# Substitutions in a minibinder against a bacterial GP-PDE domain-containing protein

Target, a bacterial GP-PDE domain-containing protein: MLPAHFNRTGRPLLWAHRGASAEAPENTLAAFSLALAQDADGVELDAQRCASGEVVVVHDESLARTTGLGTLVTDAPYSVIRTLDAGAWKSARFRGERIPLLAETLEAFPRLVNVELKCDRADDRGLTAEVVRVVHAARAQDRVLLSSFNLGCLWRARSMAPAIPRALLFEAEQRWILRSALAPLLGARAMHPERVLATPERVSRWHKRGYSVACWTVDDPEVAARLHGSGVNGIFTNVPALMRARWPAPP

Starting binder: GRRRGDGDGGMTREEELRAMADVLRELARLSREEGLPSSVSERAARRVERFLARPATDDELEDFYDELQDDLSEEVEELRRALAAAAR

A model of the two together, with the target as the first chain:
Amino acid sequence: MLPAHFNRTGRPLLWAHRGASAEAPENTLAAFSLALAQDADGVELDAQRCASGEVVVVHDESLARTTGLGTLVTDAPYSVIRTLDAGAWKSARFRGERIPLLAETLEAFPRLVNVELKCDRADDRGLTAEVVRVVHAARAQDRVLLSSFNLGCLWRARSMAPAIPRALLFEAEQRWILRSALAPLLGARAMHPERVLATPERVSRWHKRGYSVACWTVDDPEVAARLHGSGVNGIFTNVPALMRARWPAPP
Amino acid sequence: GRRRGDGDGGMTREEELRAMADVLRELARLSREEGLPSSVSERAARRVERFLARPATDDELEDFYDELQDDLSEEVEELRRALAAAAR
């Protein structure tokens, strides 16, 4: 289970997936500011280490989709990344939004932050260590959750910062159940399955073993209500305003 | 692309179990390099490898995962308690 202070309301946690990303450009300060205004309990974001070593907030391996630059994040120095417009792809009203540093995001967003470690296979190229350093420098360790599909990243995070809770991410298309059996070695506190995996039986088994459960990506309030009935402890949504208004659904 | 075209999510159960054993061996190696106990990861790796050595039904595989997870939870907690006691 996540630390008790993460859930002050006793309701399931509402995580804004890459911020309020249905309305604002994903993984930008604008999307995080809007998620706060929409009363999300926290934001989820994607952390990658760029060529010059800074931790930037961006989902894709390439900068093309959100900035138009066809370069990999891992090949671009921050001096280039900081000049890119990361908002106009979404709407002209967001022209001038930038790819933020993780440090900037932790400073600007005061609630819970779920940092997804976007790791290469076994070698994370120093991503986990640098994320932990940035979280500690920001004094944000009591409101940060680290998540990953990569067991090596989670192992490194456990070793470097055992007090920061960890969550294991699962996709339906992989044989995820094999990897979930290793969660005890990672000291994981949470299971973050793709929503179709969160049957009442699986959620019950994960709860019995002491794990919190949150599902992604849930943008339909009726789906969120069914998942709440299955016992999930939270959801990741692109539409936090809609979910805050409608979820958990009234009886 | 990100998806393989085999229709079952990319990896067979045998491939996943081999990947799991490889991860456990890597975790054991990292533990030794940091001067930390590696025995839980090493035993788990050998247990996965022994399971791989024979064919299994879907039910046997599910049972194996449930047992492995429960046993790992217990072993990790025992190790944590032993380390805390030794630090006193």

All structures and binding outcomes below were computed, not measured.

## Step 1: arginine 3 to glutamate, aspartate 8 to tryptophan, leucine 72 to glycine

In the binder's opening loop, Arg3 formed a salt bridge with target Glu173, while Asp8 grazed target Glu173 and Arg175. Leu72, in helix 3, packed against target Leu182, Pro184 and Leu185. With these substitutions, the modelled complex seemed far more loosely bound, and no reliable pose emerged. Reversing a charge and stripping a hydrophobic side chain were both plausible causes.

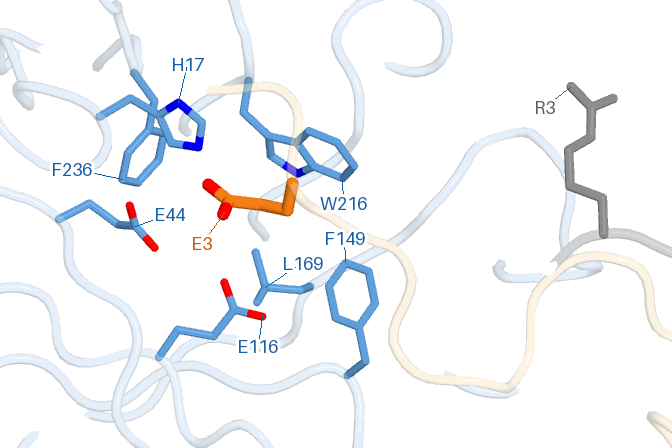
Arginine 3 to glutamate, overlaid on the earlier pose near target His17, Glu44 and Glu116, with the old side chain gray, the new orange and target residues blue. Only one of the repeated predictions is pictured each time, with dashes for its possible hydrogen bonds; some don't hold up in repeat predictions, and the text doesn't count them.

## Step 2: arginine 13 to proline, glutamate 16 to glutamine

In binder helix 1, Arg13 had no stable contact and Glu16 lay against target Arg175 and Leu178. The predicted verdict was essentially unchanged binding, so the starting design remained the incumbent, the best so far. Pro13 made no stable contact either, and Gln16 only brushed the target, suggesting that the charge at 16 was dispensable.

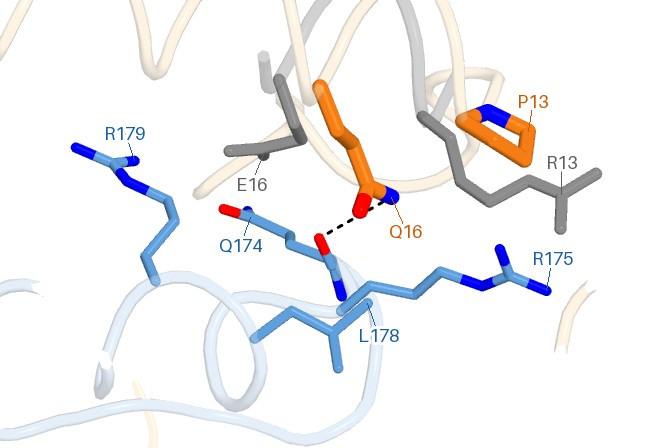
Arginine 13 to proline and glutamate 16 to glutamine, with target Arg175 and Leu178.

## Step 3: aspartate 66 to tyrosine, glutamine 69 to histidine

In binder helix 3, Asp66 formed a salt bridge with target Arg209. Gln69 hydrogen-bonded to that arginine and packed against target Ala181 and Pro184. Predicted binding was greatly enhanced, and the variant became the incumbent. Tyr66 lay against target Arg205 and Arg209, while His69 kept the glutamine's packing and gained a hydrogen bond to target Tyr211. Broader coverage by the two rings may have outweighed the lost salt bridge.

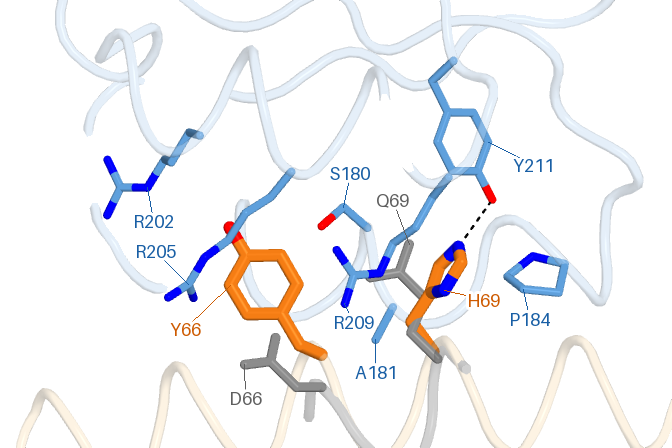
Aspartate 66 to tyrosine and glutamine 69 to histidine, with target Arg205, Arg209 and Tyr211.

## Step 4: methionine 20 to valine, leucine 36 to lysine, tyrosine 66 to glutamate

Binder Met20 packed against target Leu178 and Leu182, Leu36 had no stable contact, and Tyr66 rested on the two target arginines. The variant was expected to bind about as avidly as the incumbent, which was retained. Glu66 formed salt bridges with target Arg205 and Arg209, but the shorter Val20 lost Leu178, and Lys36 merely grazed the target. Gains and losses may have cancelled.

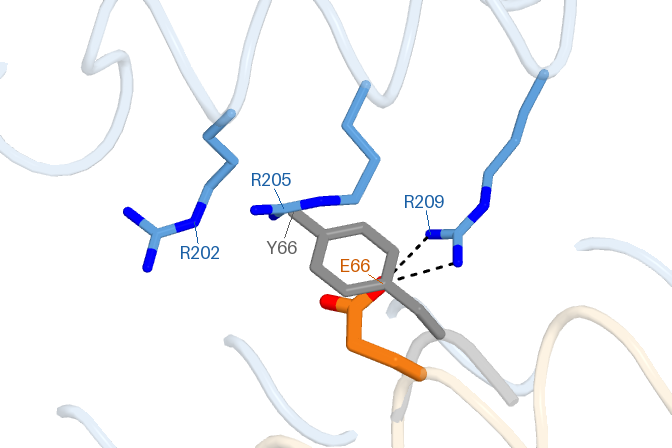
Tyrosine 66 to glutamate, with target Arg202, Arg205 and Arg209.

## Step 5: glutamate 16 to asparagine, leucine 17 to isoleucine, leucine 72 to lysine

Binder Glu16 touched target Arg175, Leu17 touched target Leu178, and Leu72 covered target Leu182, Pro184 and Leu185. The variant was predicted to bind far less readily and could not be placed reliably. A charged lysine on that nonpolar patch was a likely, though not isolated, cause.

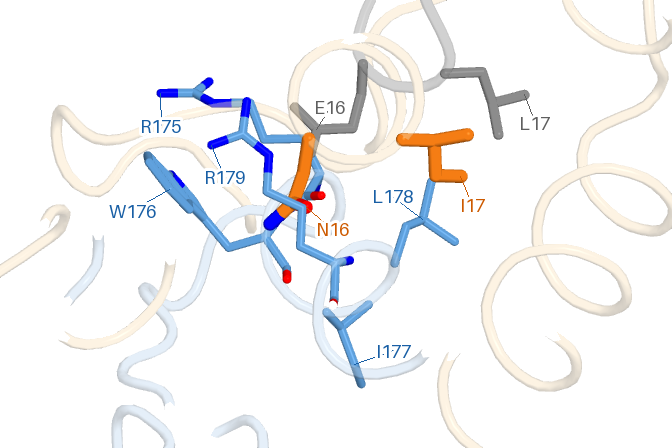
Glutamate 16 to asparagine and leucine 17 to isoleucine, overlaid on the earlier pose near target Arg175 and Leu178.

## Step 6: arginine 2 to histidine, leucine 61 to isoleucine, leucine 72 to glutamine

Binder Arg2 lay against target His59, Leu61 against target Leu178, and Leu72 on its nonpolar patch. The modelled complex seemed much more loosely bound, again without a dependable pose. Glycine, lysine and glutamine at 72 had all accompanied large losses, suggesting a need for hydrophobic bulk there, although none was tested alone.

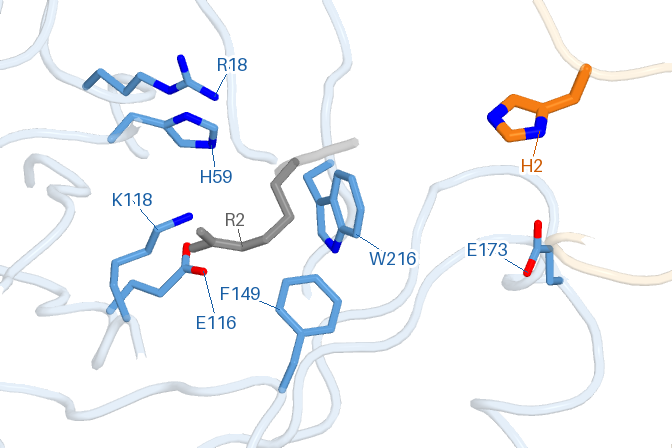
Arginine 2 to histidine, overlaid on the earlier pose near target Arg18 and His59.

## Step 7: glycine 1 to tryptophan, leucine 30 to lysine, serine 41 to valine

Binder Gly1 made a backbone hydrogen bond to target His17, Leu30 packed on target Trp155, and Ser41 grazed target Leu185. The predicted verdict was reduced binding, and the incumbent stood. Trp1 nestled among target residues including Phe149, Trp216 and Phe236, and Val41 packed on target Leu185. Lys30, however, gave up the tryptophan contact and sat near target Arg156. That loss and the charge repulsion probably outweighed the added packing.

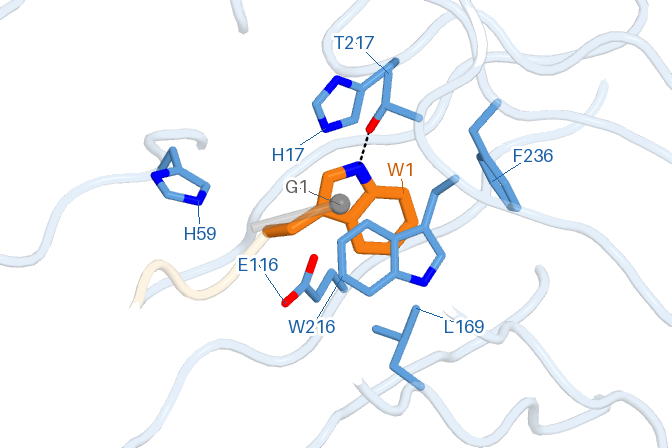
Glycine 1 to tryptophan, with target His17, Trp216 and Phe236.

## Step 8: glutamate 34 to alanine, tyrosine 65 to phenylalanine, tyrosine 66 to glutamate

Binder Glu34 brushed target Trp155 and Ser159. Tyr65 packed against target Ile177, Leu178 and Ala181 and hydrogen-bonded to Trp206, while Tyr66 rested on target Arg205 and Arg209. Predicted binding was enhanced, and all three substitutions were carried forward. Glu66 formed salt bridges with both arginines and a backbone hydrogen bond with Arg209. Phe65 kept target Leu178 and Ala181 but lost the hydrogen bond, and Ala34 remained peripheral. Charge pairing plausibly helped, although Glu66 had brought no net gain with different partners in step 4.

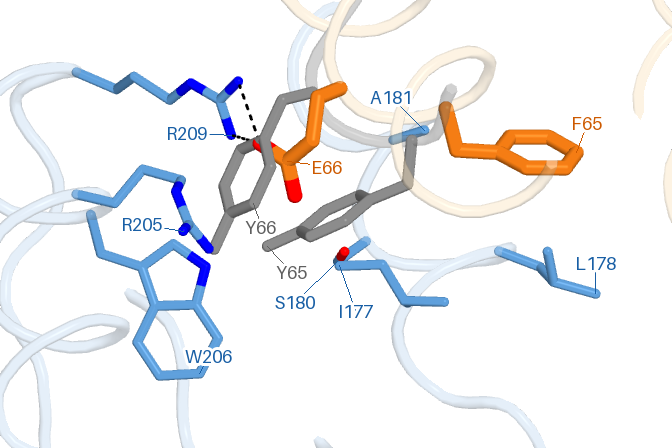
Tyrosine 65 to phenylalanine and tyrosine 66 to glutamate, with target Leu178, Ala181, Arg205 and Arg209.

## Step 9: arginine 13 to leucine, leucine 27 to valine, valine 76 to isoleucine

Binder Arg13 grazed target Arg175, Leu27 spanned target Trp155 and Leu185, and Val76 touched Leu185. The variant was expected to bind far less avidly than the incumbent. Leu13 packed on target Arg175 and Ile76 kept Leu185, but Val27 no longer reached Trp155. The pose shifted, and binder Val23 and Leu30 lost target Leu151 and Trp155, respectively. The shorter side chain at 27 may have unseated this part of helix 1.

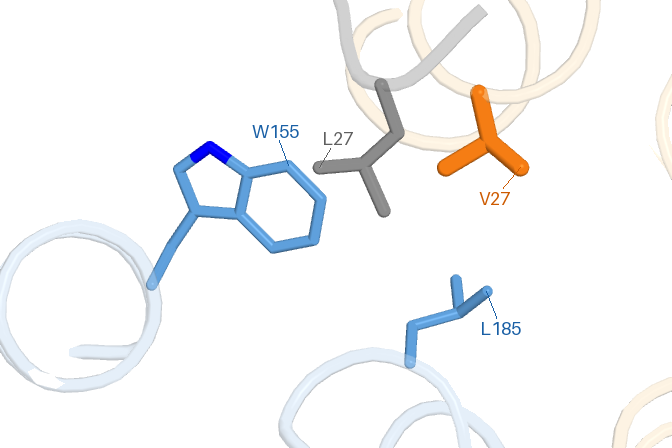
Leucine 27 to valine, with the old binder overlaid on the new pose near target Trp155 and Leu185.

## Step 10: arginine 3 to phenylalanine, glutamate 16 to tyrosine, leucine 68 to phenylalanine

Binder Arg3 lightly touched target Phe149 and Glu171, Glu16 lay on target Arg175, and Leu68 grazed target Ala181. The variant was predicted to bind less readily and was dropped. Phe3 made only glancing contacts, whereas Tyr16 hydrogen-bonded to the target Arg175 backbone and Phe68 packed on target Ala181 and Leu182. Binder Gly1 and Val40 lost their contacts, but the cause of the decline remained unclear.

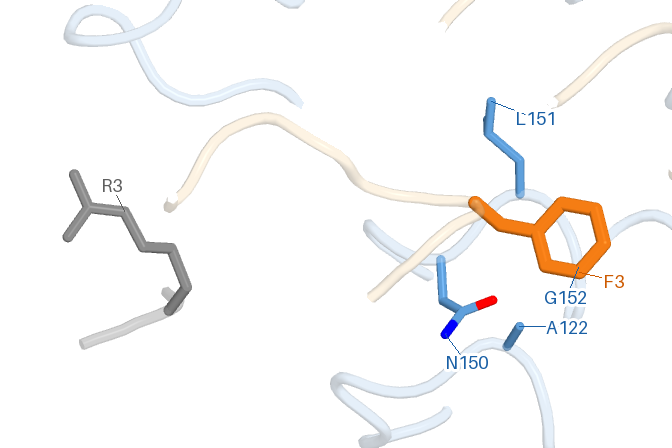
Arginine 3 to phenylalanine, with the old binder overlaid on the new pose near target Asn150 and Leu151.

## Step 11: arginine 13 to glutamate, glutamate 16 to aspartate, leucine 61 to methionine

Binder Arg13 and Glu16 both bordered target Arg175, and Leu61 packed on target Leu178. The modelled complex seemed more loosely bound, so the incumbent stayed. Asp16 gained a salt bridge with Arg175, but Glu13 made no stable contact, Met61 only skimmed Leu178, and binder Leu27 lost target Leu185. The salt bridge apparently did not offset the thinner hydrophobic packing.

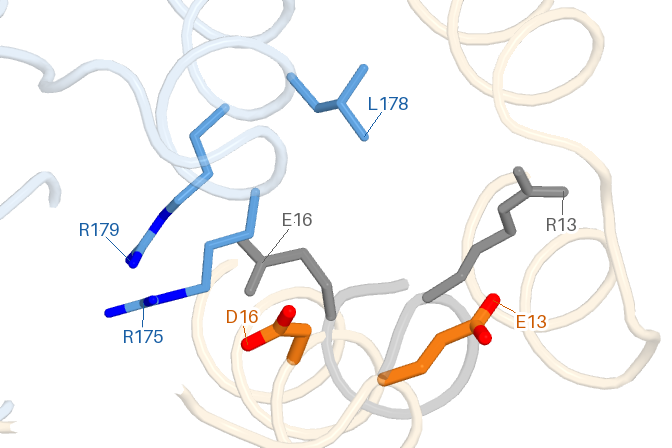
Arginine 13 to glutamate and glutamate 16 to aspartate, with target Arg175, Leu178 and Arg179.

## Step 12: leucine 30 to glutamate, glutamate 66 to histidine

Binder Leu30 packed on target Trp155, and Glu66 paired with target Arg205 and Arg209. The predicted verdict was greatly reduced binding. Glu30 traded the tryptophan for a salt bridge with target Arg156. His66 still touched both arginines but formed no salt bridge. Either substitution could have contributed, though declines with both charges at 30 suggested that covering Trp155 mattered.

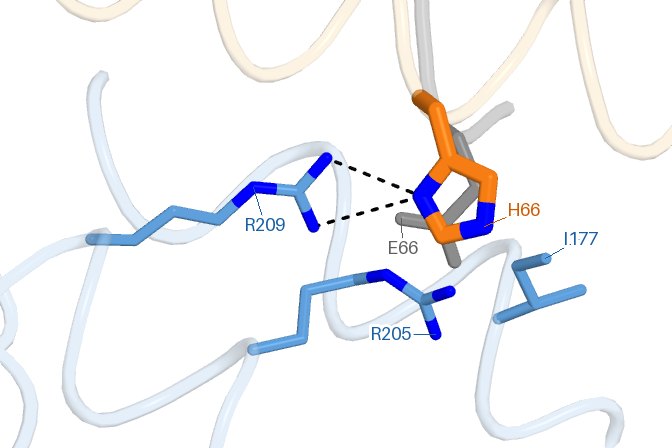
Glutamate 66 to histidine, with target Arg205 and Arg209.

## Step 13: glutamate 16 to glutamine, aspartate 70 to glutamate

Binder Glu16 lay on target Arg175, and Asp70 formed a salt bridge with target Arg209. Predicted binding was sharply diminished, and no reliable pose was obtained. Because Gln16 had been tolerated in step 2, suspicion fell on Glu70, whose extra length may have disturbed the salt bridge.

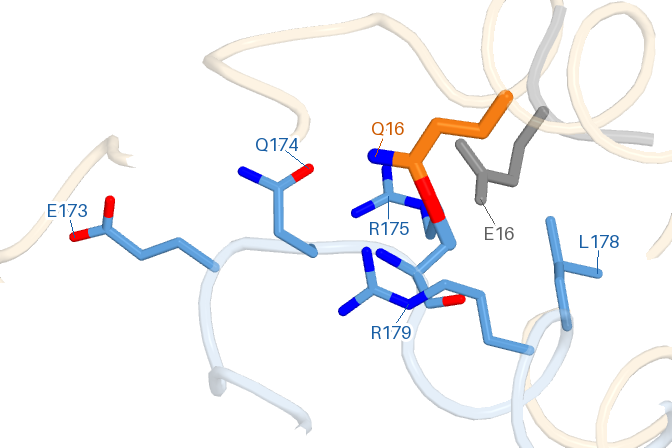
Glutamate 16 to glutamine, with target Glu173, Arg175 and Leu178.

## Step 14: glutamate 16 to glutamine, glutamate 26 to phenylalanine, leucine 52 to alanine

Binder Glu16 touched target Arg175, while Glu26 in helix 1 and Leu52 in helix 2 had no stable target contact. The variant was expected to bind more avidly than the incumbent and replaced it. Gln16 kept Arg175, Ala52 stayed off the interface, and Phe26 reached Ala122 in a target loop. This new nonpolar contact may have explained the gain, although binder Leu27 lost target Leu185.

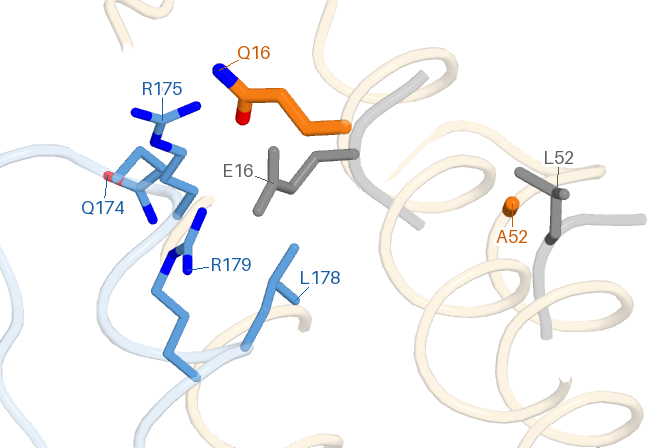
Glutamate 16 to glutamine and leucine 52 to alanine, with target Arg175 and Leu178.

## Step 15: arginine 4 to alanine, aspartate 6 to glutamate, valine 76 to alanine

Binder Arg4 and Asp6 had no stable target contacts, whereas Val76 packed on target Leu185. The variant was predicted to bind less readily and was not kept. Ala4 remained free, and Glu6 gained a salt bridge with target Arg179. Ala76 lost Leu185 and only grazed target Pro184, which probably cost more than the salt bridge returned.

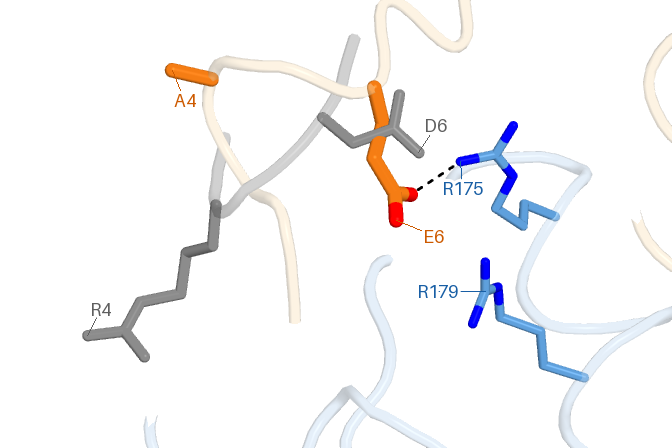
Arginine 4 to alanine and aspartate 6 to glutamate, with the old binder overlaid on the new pose near target Arg175 and Arg179.

## The final design

The best design came from step 14 and carried Gln16, Phe26, Ala34, Ala52, Phe65, Glu66 and His69. It had a confidently modelled interface and was predicted to bind far better than the starting binder.

Final binder: GRRRGDGDGGMTREEQLRAMADVLRFLARLSREAGLPSSVSERAARRVERFAARPATDDELEDFFEELHDDLSEEVEELRRALAAAAR

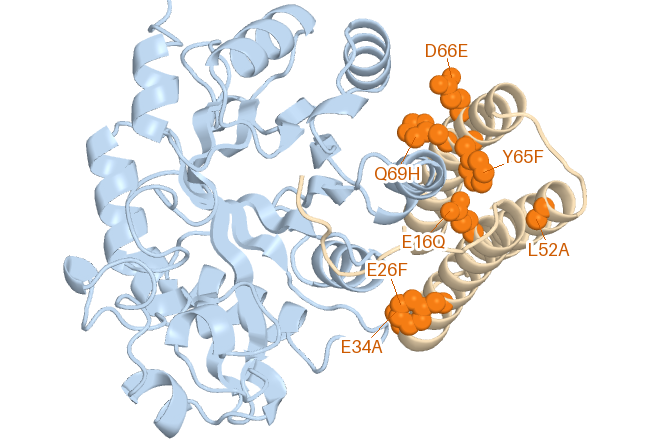
The final complex, with the target pale blue, the binder pale orange and side chains that differ from the start as orange spheres.

## What the predictions favored

The predictions favored hydrophobic coverage of the target's helices: binder Leu72 and Val76 over target Leu182, Pro184 and Leu185; binder Leu27 and Leu30 on target Trp155; and binder Leu17, Met20 and Phe65 around target Leu178. Binder Phe26 extended this coverage to target Ala122.

At the polar edge, they favored binder Glu66 and Asp70 facing target Arg205 and Arg209, with binder His69 hydrogen-bonded to target Tyr211. Tyrosine also served at 66.

They disfavored variants with glycine or polar residues at 72, either charge at 30, smaller side chains at 27 or 76, or glutamate at 70. New salt bridges did not appear to compensate for lost hydrophobic packing. Because substitutions were always made in groups, these preferences for individual positions remained inferences.